# Designing a minibinder for an Rrf2 family regulator

A tryptophan stands out at this site, on a helix among leucines and charged residues. It belongs to our target, an Rrf2 family transcriptional regulator from a Phycisphaerales bacterium. All structures and binding effects here come from computation rather than measurement.

Target sequence: MKLSKRCEYGLKAAVSLAAHFGRGYLQSREIAESEGLPAKFLESILLALRSAGLLESKVGAGGGYRLSRTPDAIMVADIISALEGGDPDIALSKEHAQTPAYWAMRMLEERIESALDEAFGSLSIRDLLGLAEWRSRSSLQSASAG

Starting binder, 90 residues: SPPSSPLARLLLDDDSEAFLREIEEALRRDGPEEIEEVARRLRRAVREFREGERSDDPEERERARRARQRAEFFAGVFEETARELRRARR

Co-folded model of the target and the binder:
């Protein structure tokens, strides 16, 4: 099973912002270049993360995005929830809230959210950055690059 | 009761920076045997944390739950990485 592209790109962006934390703002193009991400999709993702309170933004020279708090205070599940929780297809079904199929969909959604919390509820962006840094310094990088 | 190892203590203290430093130090050599040993230490900590998740104290249960989730994640990553390294040696 794979994360959605939206979640994958959001997590990669969050790790890049975590690596830059305390050193000002990163522009979306800088993040896109360093992670090899589509610039148009990345901007949509960064806006969603800002709307969820996970990023701050600044316009003008020296502007861009930064994490709103330390990387160890932003959980992987926060990123995933911010990017999957904005699904308009789920929002469009409010008028059918009383159907058995809608109820079953809500139960499935709740089970999915519980499973994410069980697996990743305590994993932080700091943890992901730590793994990425370990991988980049280790001899494992040459083995996996093949 | 007190955790039995430095990794378990750091996970229960919820000090991500110190925990990651300890992992980095333990993996200064990153061959499959060393990675497997760190994974075993994390799996041992998981067993200890499962005991704490049965505590009567809600704060102890939550700390143990968080520690277990992190220990399980890192243990799984290291176990898979060690398997990849052993396959590459064949």

The binder meets the target mainly through its second and fourth helices. Each candidate is compared with the reference, the best design so far, which at first is the starting binder.

## F73→W

Could F73→W cost the binder some of its grip?

Prediction: Yes, the modelled grip loosens sharply. In helix 4, F73 nestles among target F120, L123, L128 and L131. With tryptophan, no reliable binding arrangement emerges, suggesting that the larger ring fits this hydrophobic patch poorly.

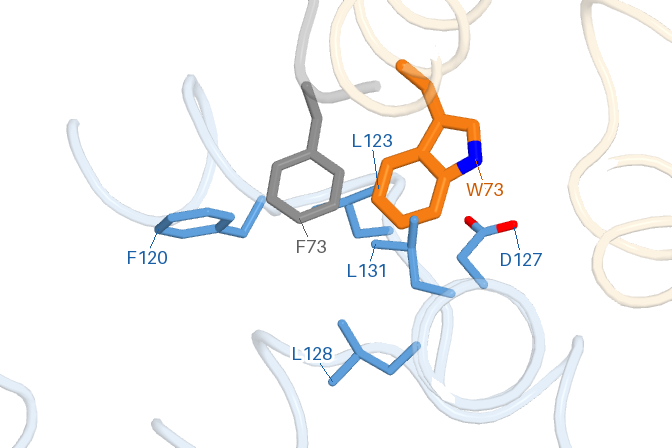
F73→W on the reference pose, with the old side chain gray, the new one orange, and target F120, L123, L128 and L131 blue. These views use one predicted model apiece and draw its polar contacts as dashes; the text counts only contacts that most of the models share.

## D30→L and V77→A

Is binding better after D30→L and V77→A, or not?

Prediction: It is expected to be much worse. Binder D30 hydrogen-bonds to target S139, and binder V77 touches target L131. Leucine cannot make those side-chain bonds and alanine has less reach, so either could explain why the candidate finds no clear placement.

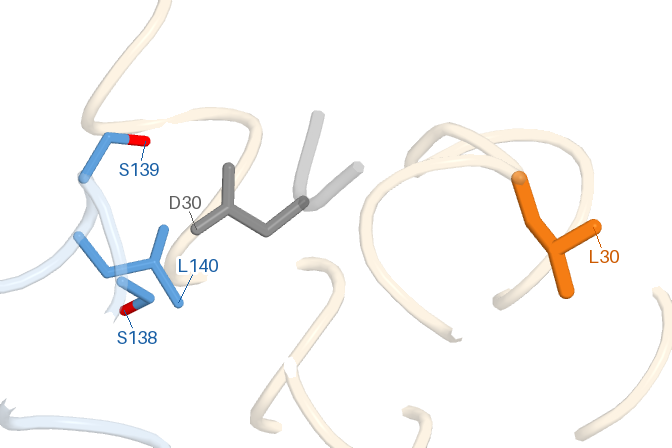
D30→L on the reference pose, beside target S138, S139 and L140.

## R68→E

Relative to the reference, would R68→E raise or lower binding?

Prediction: Lower it greatly, most likely. R68, in helix 4, forms a salt bridge with target E118. Glutamate presumably turns attraction into repulsion, and no dependable complex results.

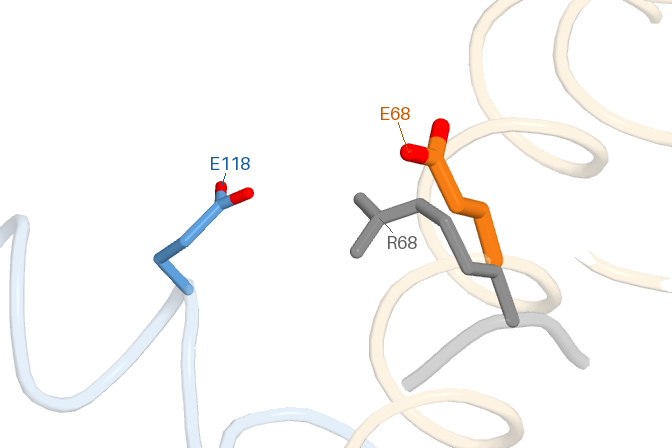
R68→E on the reference pose, beside target E118.

## F78→N

If we swap in F78→N, does the binder hold on any differently?

Prediction: Yes, it loses much of its modelled hold. F78, in helix 4, rests against target W134. Small, polar asparagine probably cannot replace that aromatic contact, and the binder's position becomes uncertain.

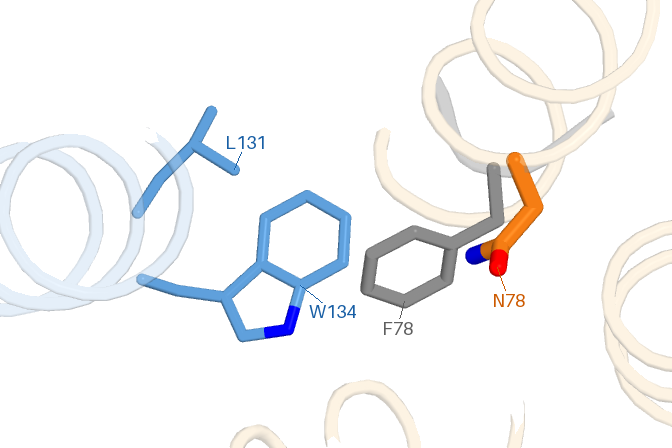
F78→N with target L131 and W134.

## Q69→F and L85→I

What's the likely effect of Q69→F with L85→I?

Prediction: Likely a loss in binding. Binder Q69 hydrogen-bonds to the target backbone at D117, E118 and S122. Phenylalanine lies against this stretch but cannot form those bonds, while binder I85 keeps the contact with target L140. The missing bonds are a plausible cause, though neither mutation is tested alone.

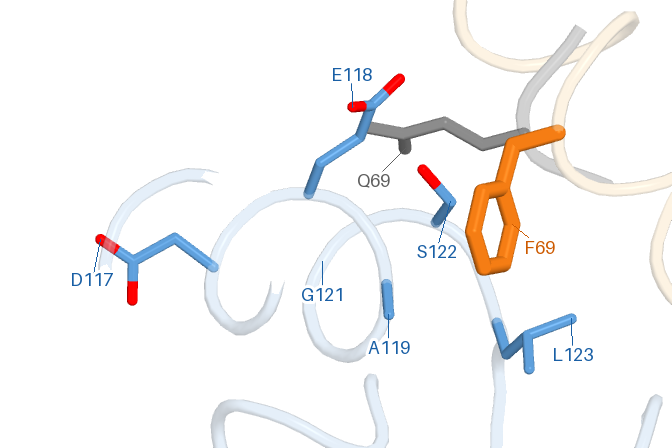
Q69→F with target D117, E118, A119, S122 and L123.

## L27→I

Does binding survive L27→I intact?

Prediction: No, computed binding weakens severely. L27, in helix 2, leans on target W134. Isoleucine is equally large yet yields no convincing complex, perhaps because branching nearer the backbone disturbs the fit or the helix.

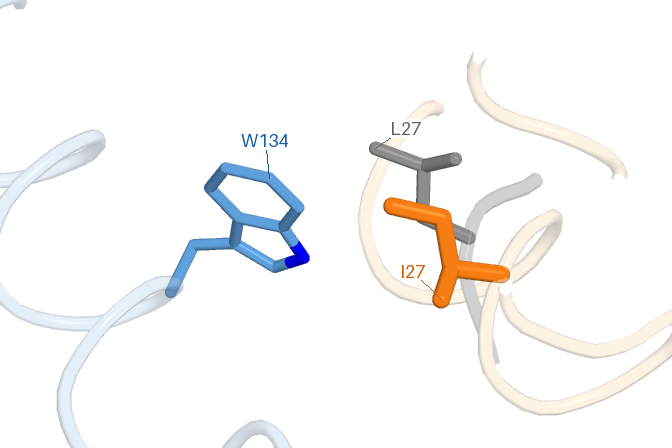
L27→I on the reference pose, beside target W134.

## R65→W

Could R65→W loosen the binder's grip?

Prediction: Yes, the modelled grip loosens greatly. R65, in helix 4, pairs with target D117. Bulky, neutral tryptophan cannot keep that salt bridge, which may be why the binder finds no settled position.

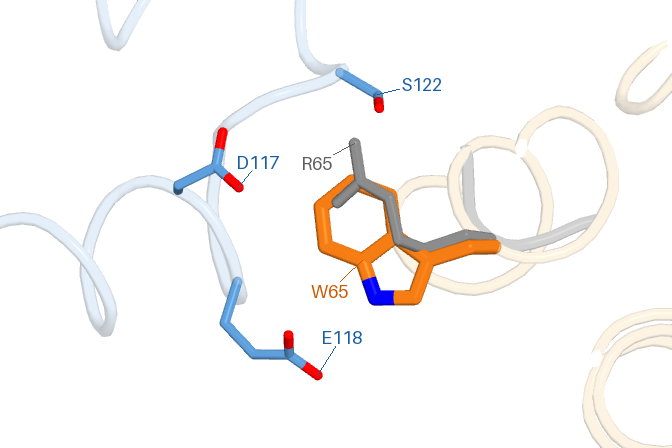
R65→W on the reference pose, beside target D117, E118 and S122.

## S16→T

Is binding better after S16→T, or not?

Prediction: It is expected to be far worse. S16, in a binder loop, only grazes target D72, R126 and D127, yet threonine leaves the complex ill defined. Such light contacts do not explain the loss.

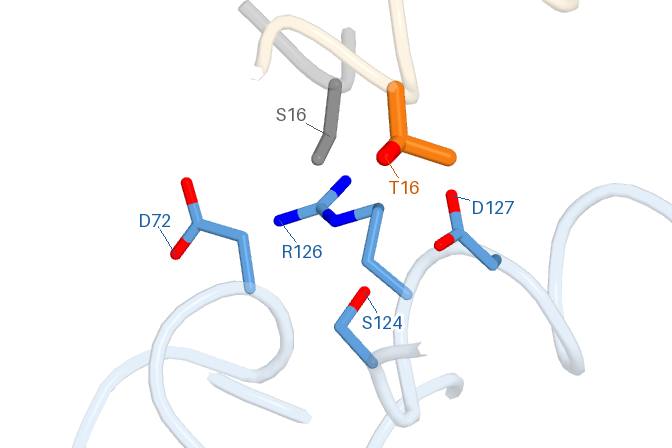
S16→T on the reference pose, beside target D72, R126 and D127.

## S16→D

Would S16→D be expected to raise or lower binding?

Prediction: Lower it sharply, most likely. Again there is no trustworthy placement. Target D72 and D127 could repel aspartate, but neutral threonine also fares badly, so the loop may need serine's small size or conformational preferences.

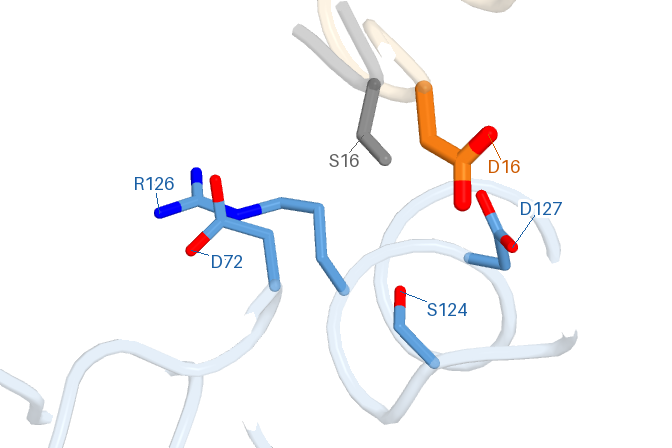
S16→D on the reference pose, beside target D72, R126 and D127.

## D30→P and L85→V

If we swap in D30→P and L85→V, does the hold change?

Prediction: Yes, the modelled hold weakens. Binder P30 gives up the hydrogen bonds to target S139 and merely brushes S138, while the shorter V85 loses target L140. Binder Q69 also loses some bonds to the target backbone. Either mutation could be responsible.

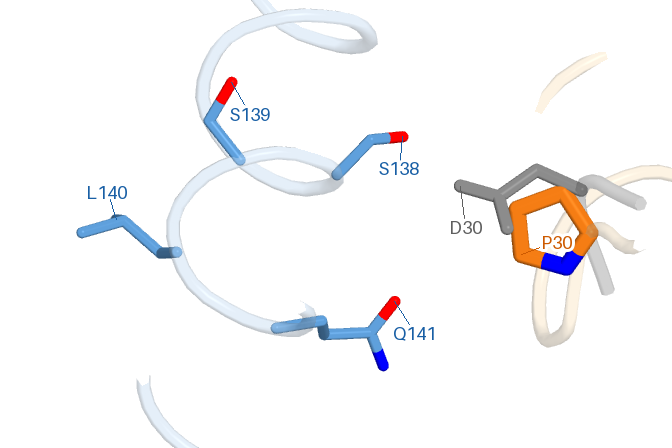
D30→P with target S138, S139, L140 and Q141.

## R70→L

What's the likely effect of R70→L?

Prediction: Likely a large loss in binding. R70, in helix 4, touches target S122 and forms a salt bridge with target D127. Leucine gives no reliable arrangement, plausibly because it leaves that carboxylate without its partner.

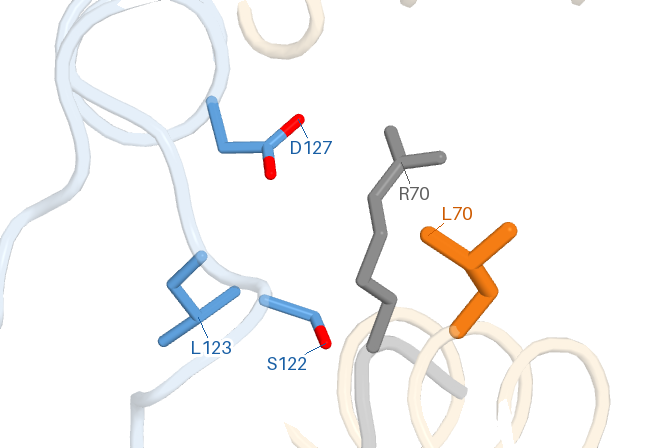
R70→L on the reference pose, beside target S122, L123 and D127.

## R66→T and F73→R

Does binding survive R66→T and F73→R intact?

Prediction: No, computed binding falls steeply. Binder R66 lies against target S122, and F73 occupies the hydrophobic patch. The candidate cannot be placed with confidence. Burying arginine among leucines is probably costly, though R66→T may contribute.

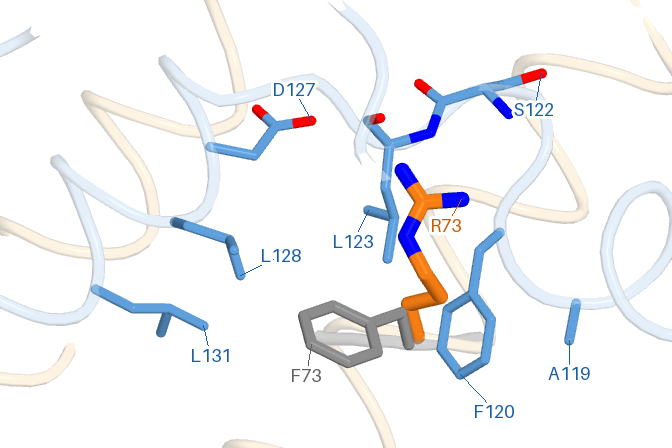
F73→R on the reference pose, beside target F120, L123, L128 and L131.

## L20→F

Could L20→F cost the binder some of its grip?

Prediction: No, the modelled grip tightens. In helix 2, L20 touches target R126 and G130, whereas phenylalanine covers G130, L131 and W134. Glycine has no side chain, which probably leaves room for a flat ring to reach its hydrophobic neighbours.

Elsewhere, binder I23 meets target W134 and binder E84 gains a salt bridge with target R135, while binder D30 loses its bonds to target S139. This candidate becomes the reference.

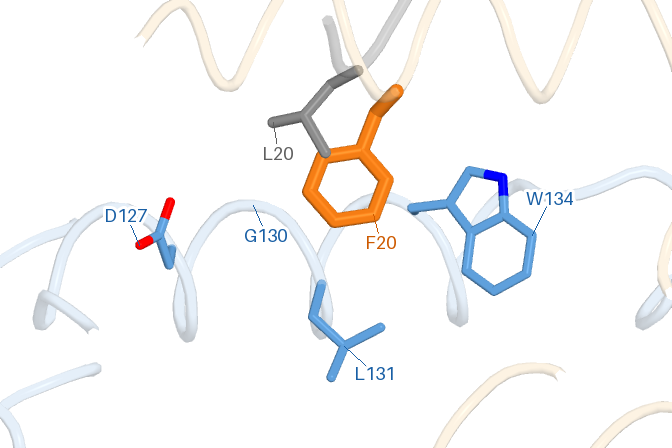
L20→F, with the old binder laid onto the new pose, beside target G130, L131 and W134.

## F73→M and E84→F

Is binding better after F73→M and E84→F, or not?

Prediction: It is expected to be much worse. Methionine removes the ring lying against target L123, L128 and L131, and phenylalanine removes the charge paired with target R135. No clear complex remains, and the effects cannot be separated.

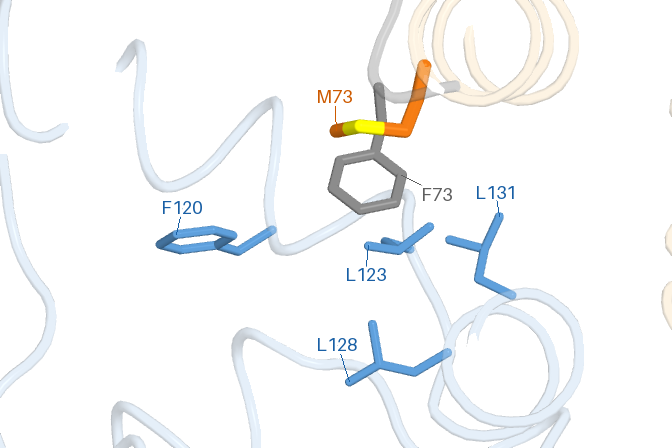
F73→M with target F120, L123, L128 and L131.

## F20→M

Relative to the reference, would F20→M raise or lower binding?

Prediction: Lower it, most likely. Methionine keeps target G130 and W134 but misses L131, and binder I23 and I35 lose contact with W134. A broad, rigid ring seems to suit this surface better than either methionine or leucine, and F20 stays.

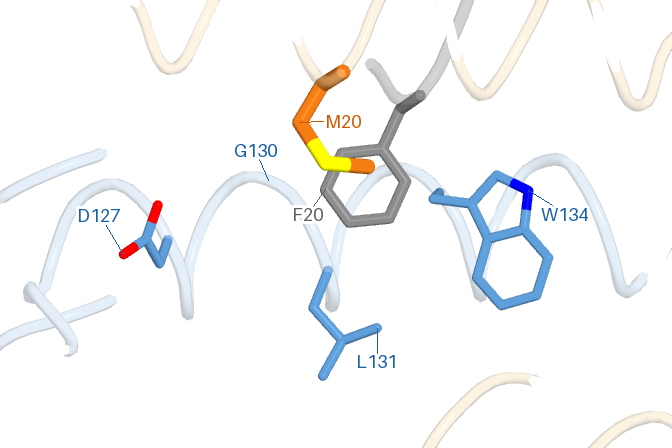
F20→M with target G130, L131 and W134.

## L27→I alongside F20

If we swap in L27→I now, does the binder hold on any differently?

Prediction: Yes, it loses much of its modelled hold. Binder L27 now touches target L140, yet isoleucine again leaves the placement uncertain. The same result in both settings suggests that leucine's shape matters here.

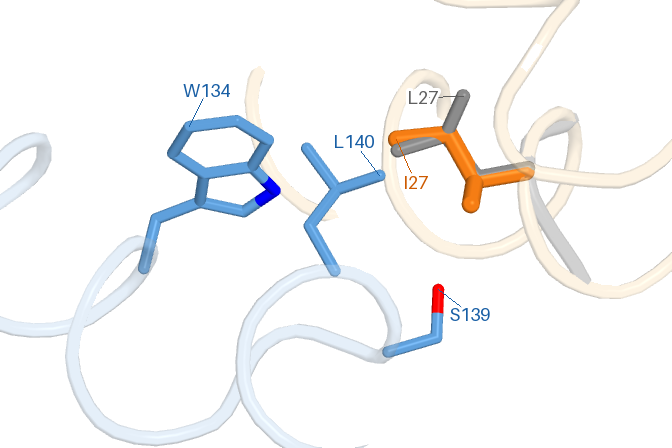
L27→I on the reference pose, beside target W134, S139 and L140.

## R66→L and Q69→K

What's the likely effect of R66→L with Q69→K?

Prediction: Likely a large loss in binding. Binder R66 touches target S122, and Q69 bonds to the target backbone at D117, E118, G121 and S122. The candidate has no dependable arrangement. Glutamine's amide both donates and accepts hydrogen bonds while lysine only donates, which may matter, although R66→L could share the blame.

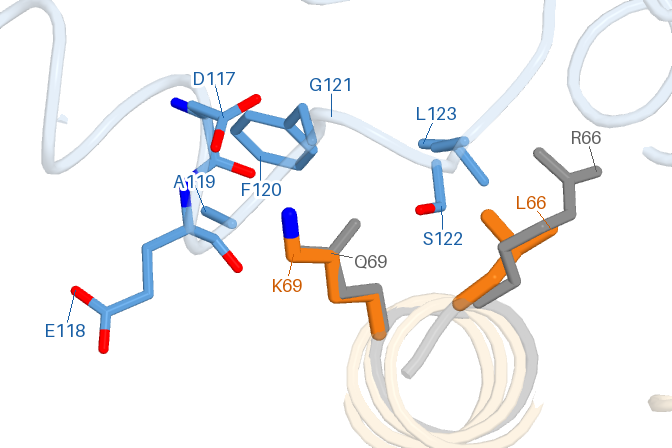
Q69→K and R66→L on the reference pose, beside target D117, E118, G121 and S122.

## A67→G and R90→A

Does binding survive A67→G and R90→A intact?

Prediction: Yes, and computed binding improves. Neither position 67, in helix 4, nor 90, at the binder's tail, steadily touches the target before or after. Elsewhere, binder E24 gains a hydrogen bond to target S138, binder D14 meets target D72 despite their like charges, and binder Q69 loses packing against target S122. The effect seems indirect, and the contacts do not show which mutation causes it. Both are carried forward.

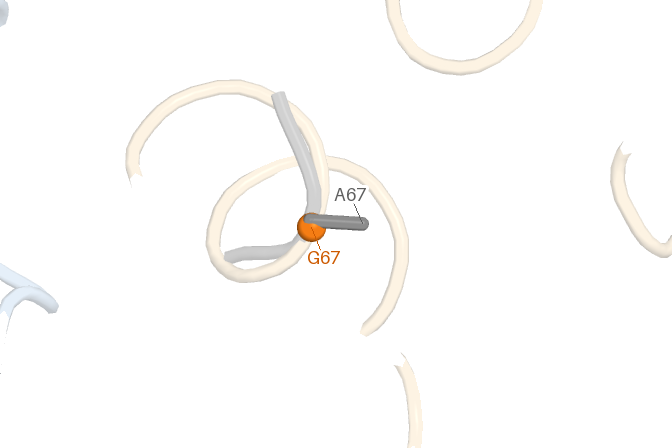
A67→G, with no target residue near enough to draw.

## The resulting design

The best design carries L20→F, A67→G and R90→A, and is predicted to bind far better than the start.

Final sequence: SPPSSPLARLLLDDDSEAFFREIEEALRRDGPEEIEEVARRLRRAVREFREGERSDDPEERERARRGRQRAEFFAGVFEETARELRRARA

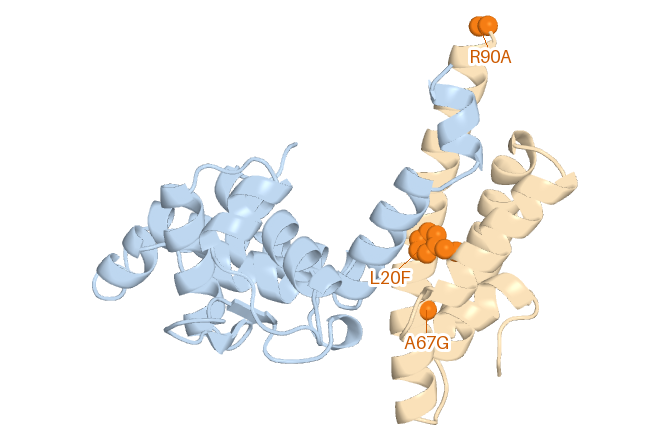
The final complex, with the target pale blue, the binder pale orange and the side chains changed from the start as orange spheres.

## What this target wants

The predictions favor closely fitted hydrophobic side chains: binder F73 among target L123, L128 and L131, binder F20 across target G130, L131 and W134, and binder F78 against W134. They also favor leucine at binder position 27 and, less certainly, 85, both ending up against target L140.

Around this core, they favor positive charges, with binder R65, R68 and R70 facing target D117, E118 and D127. Glutamine at binder position 69 appears well suited to the target backbone, though the evidence comes from paired mutations.

The predictions argue against removing or reversing those charges, enlarging F73 to tryptophan, or giving up the rings of F20 and F78. Even mild-looking changes to the binder, such as L27→I and S16→T, are predicted to be costly.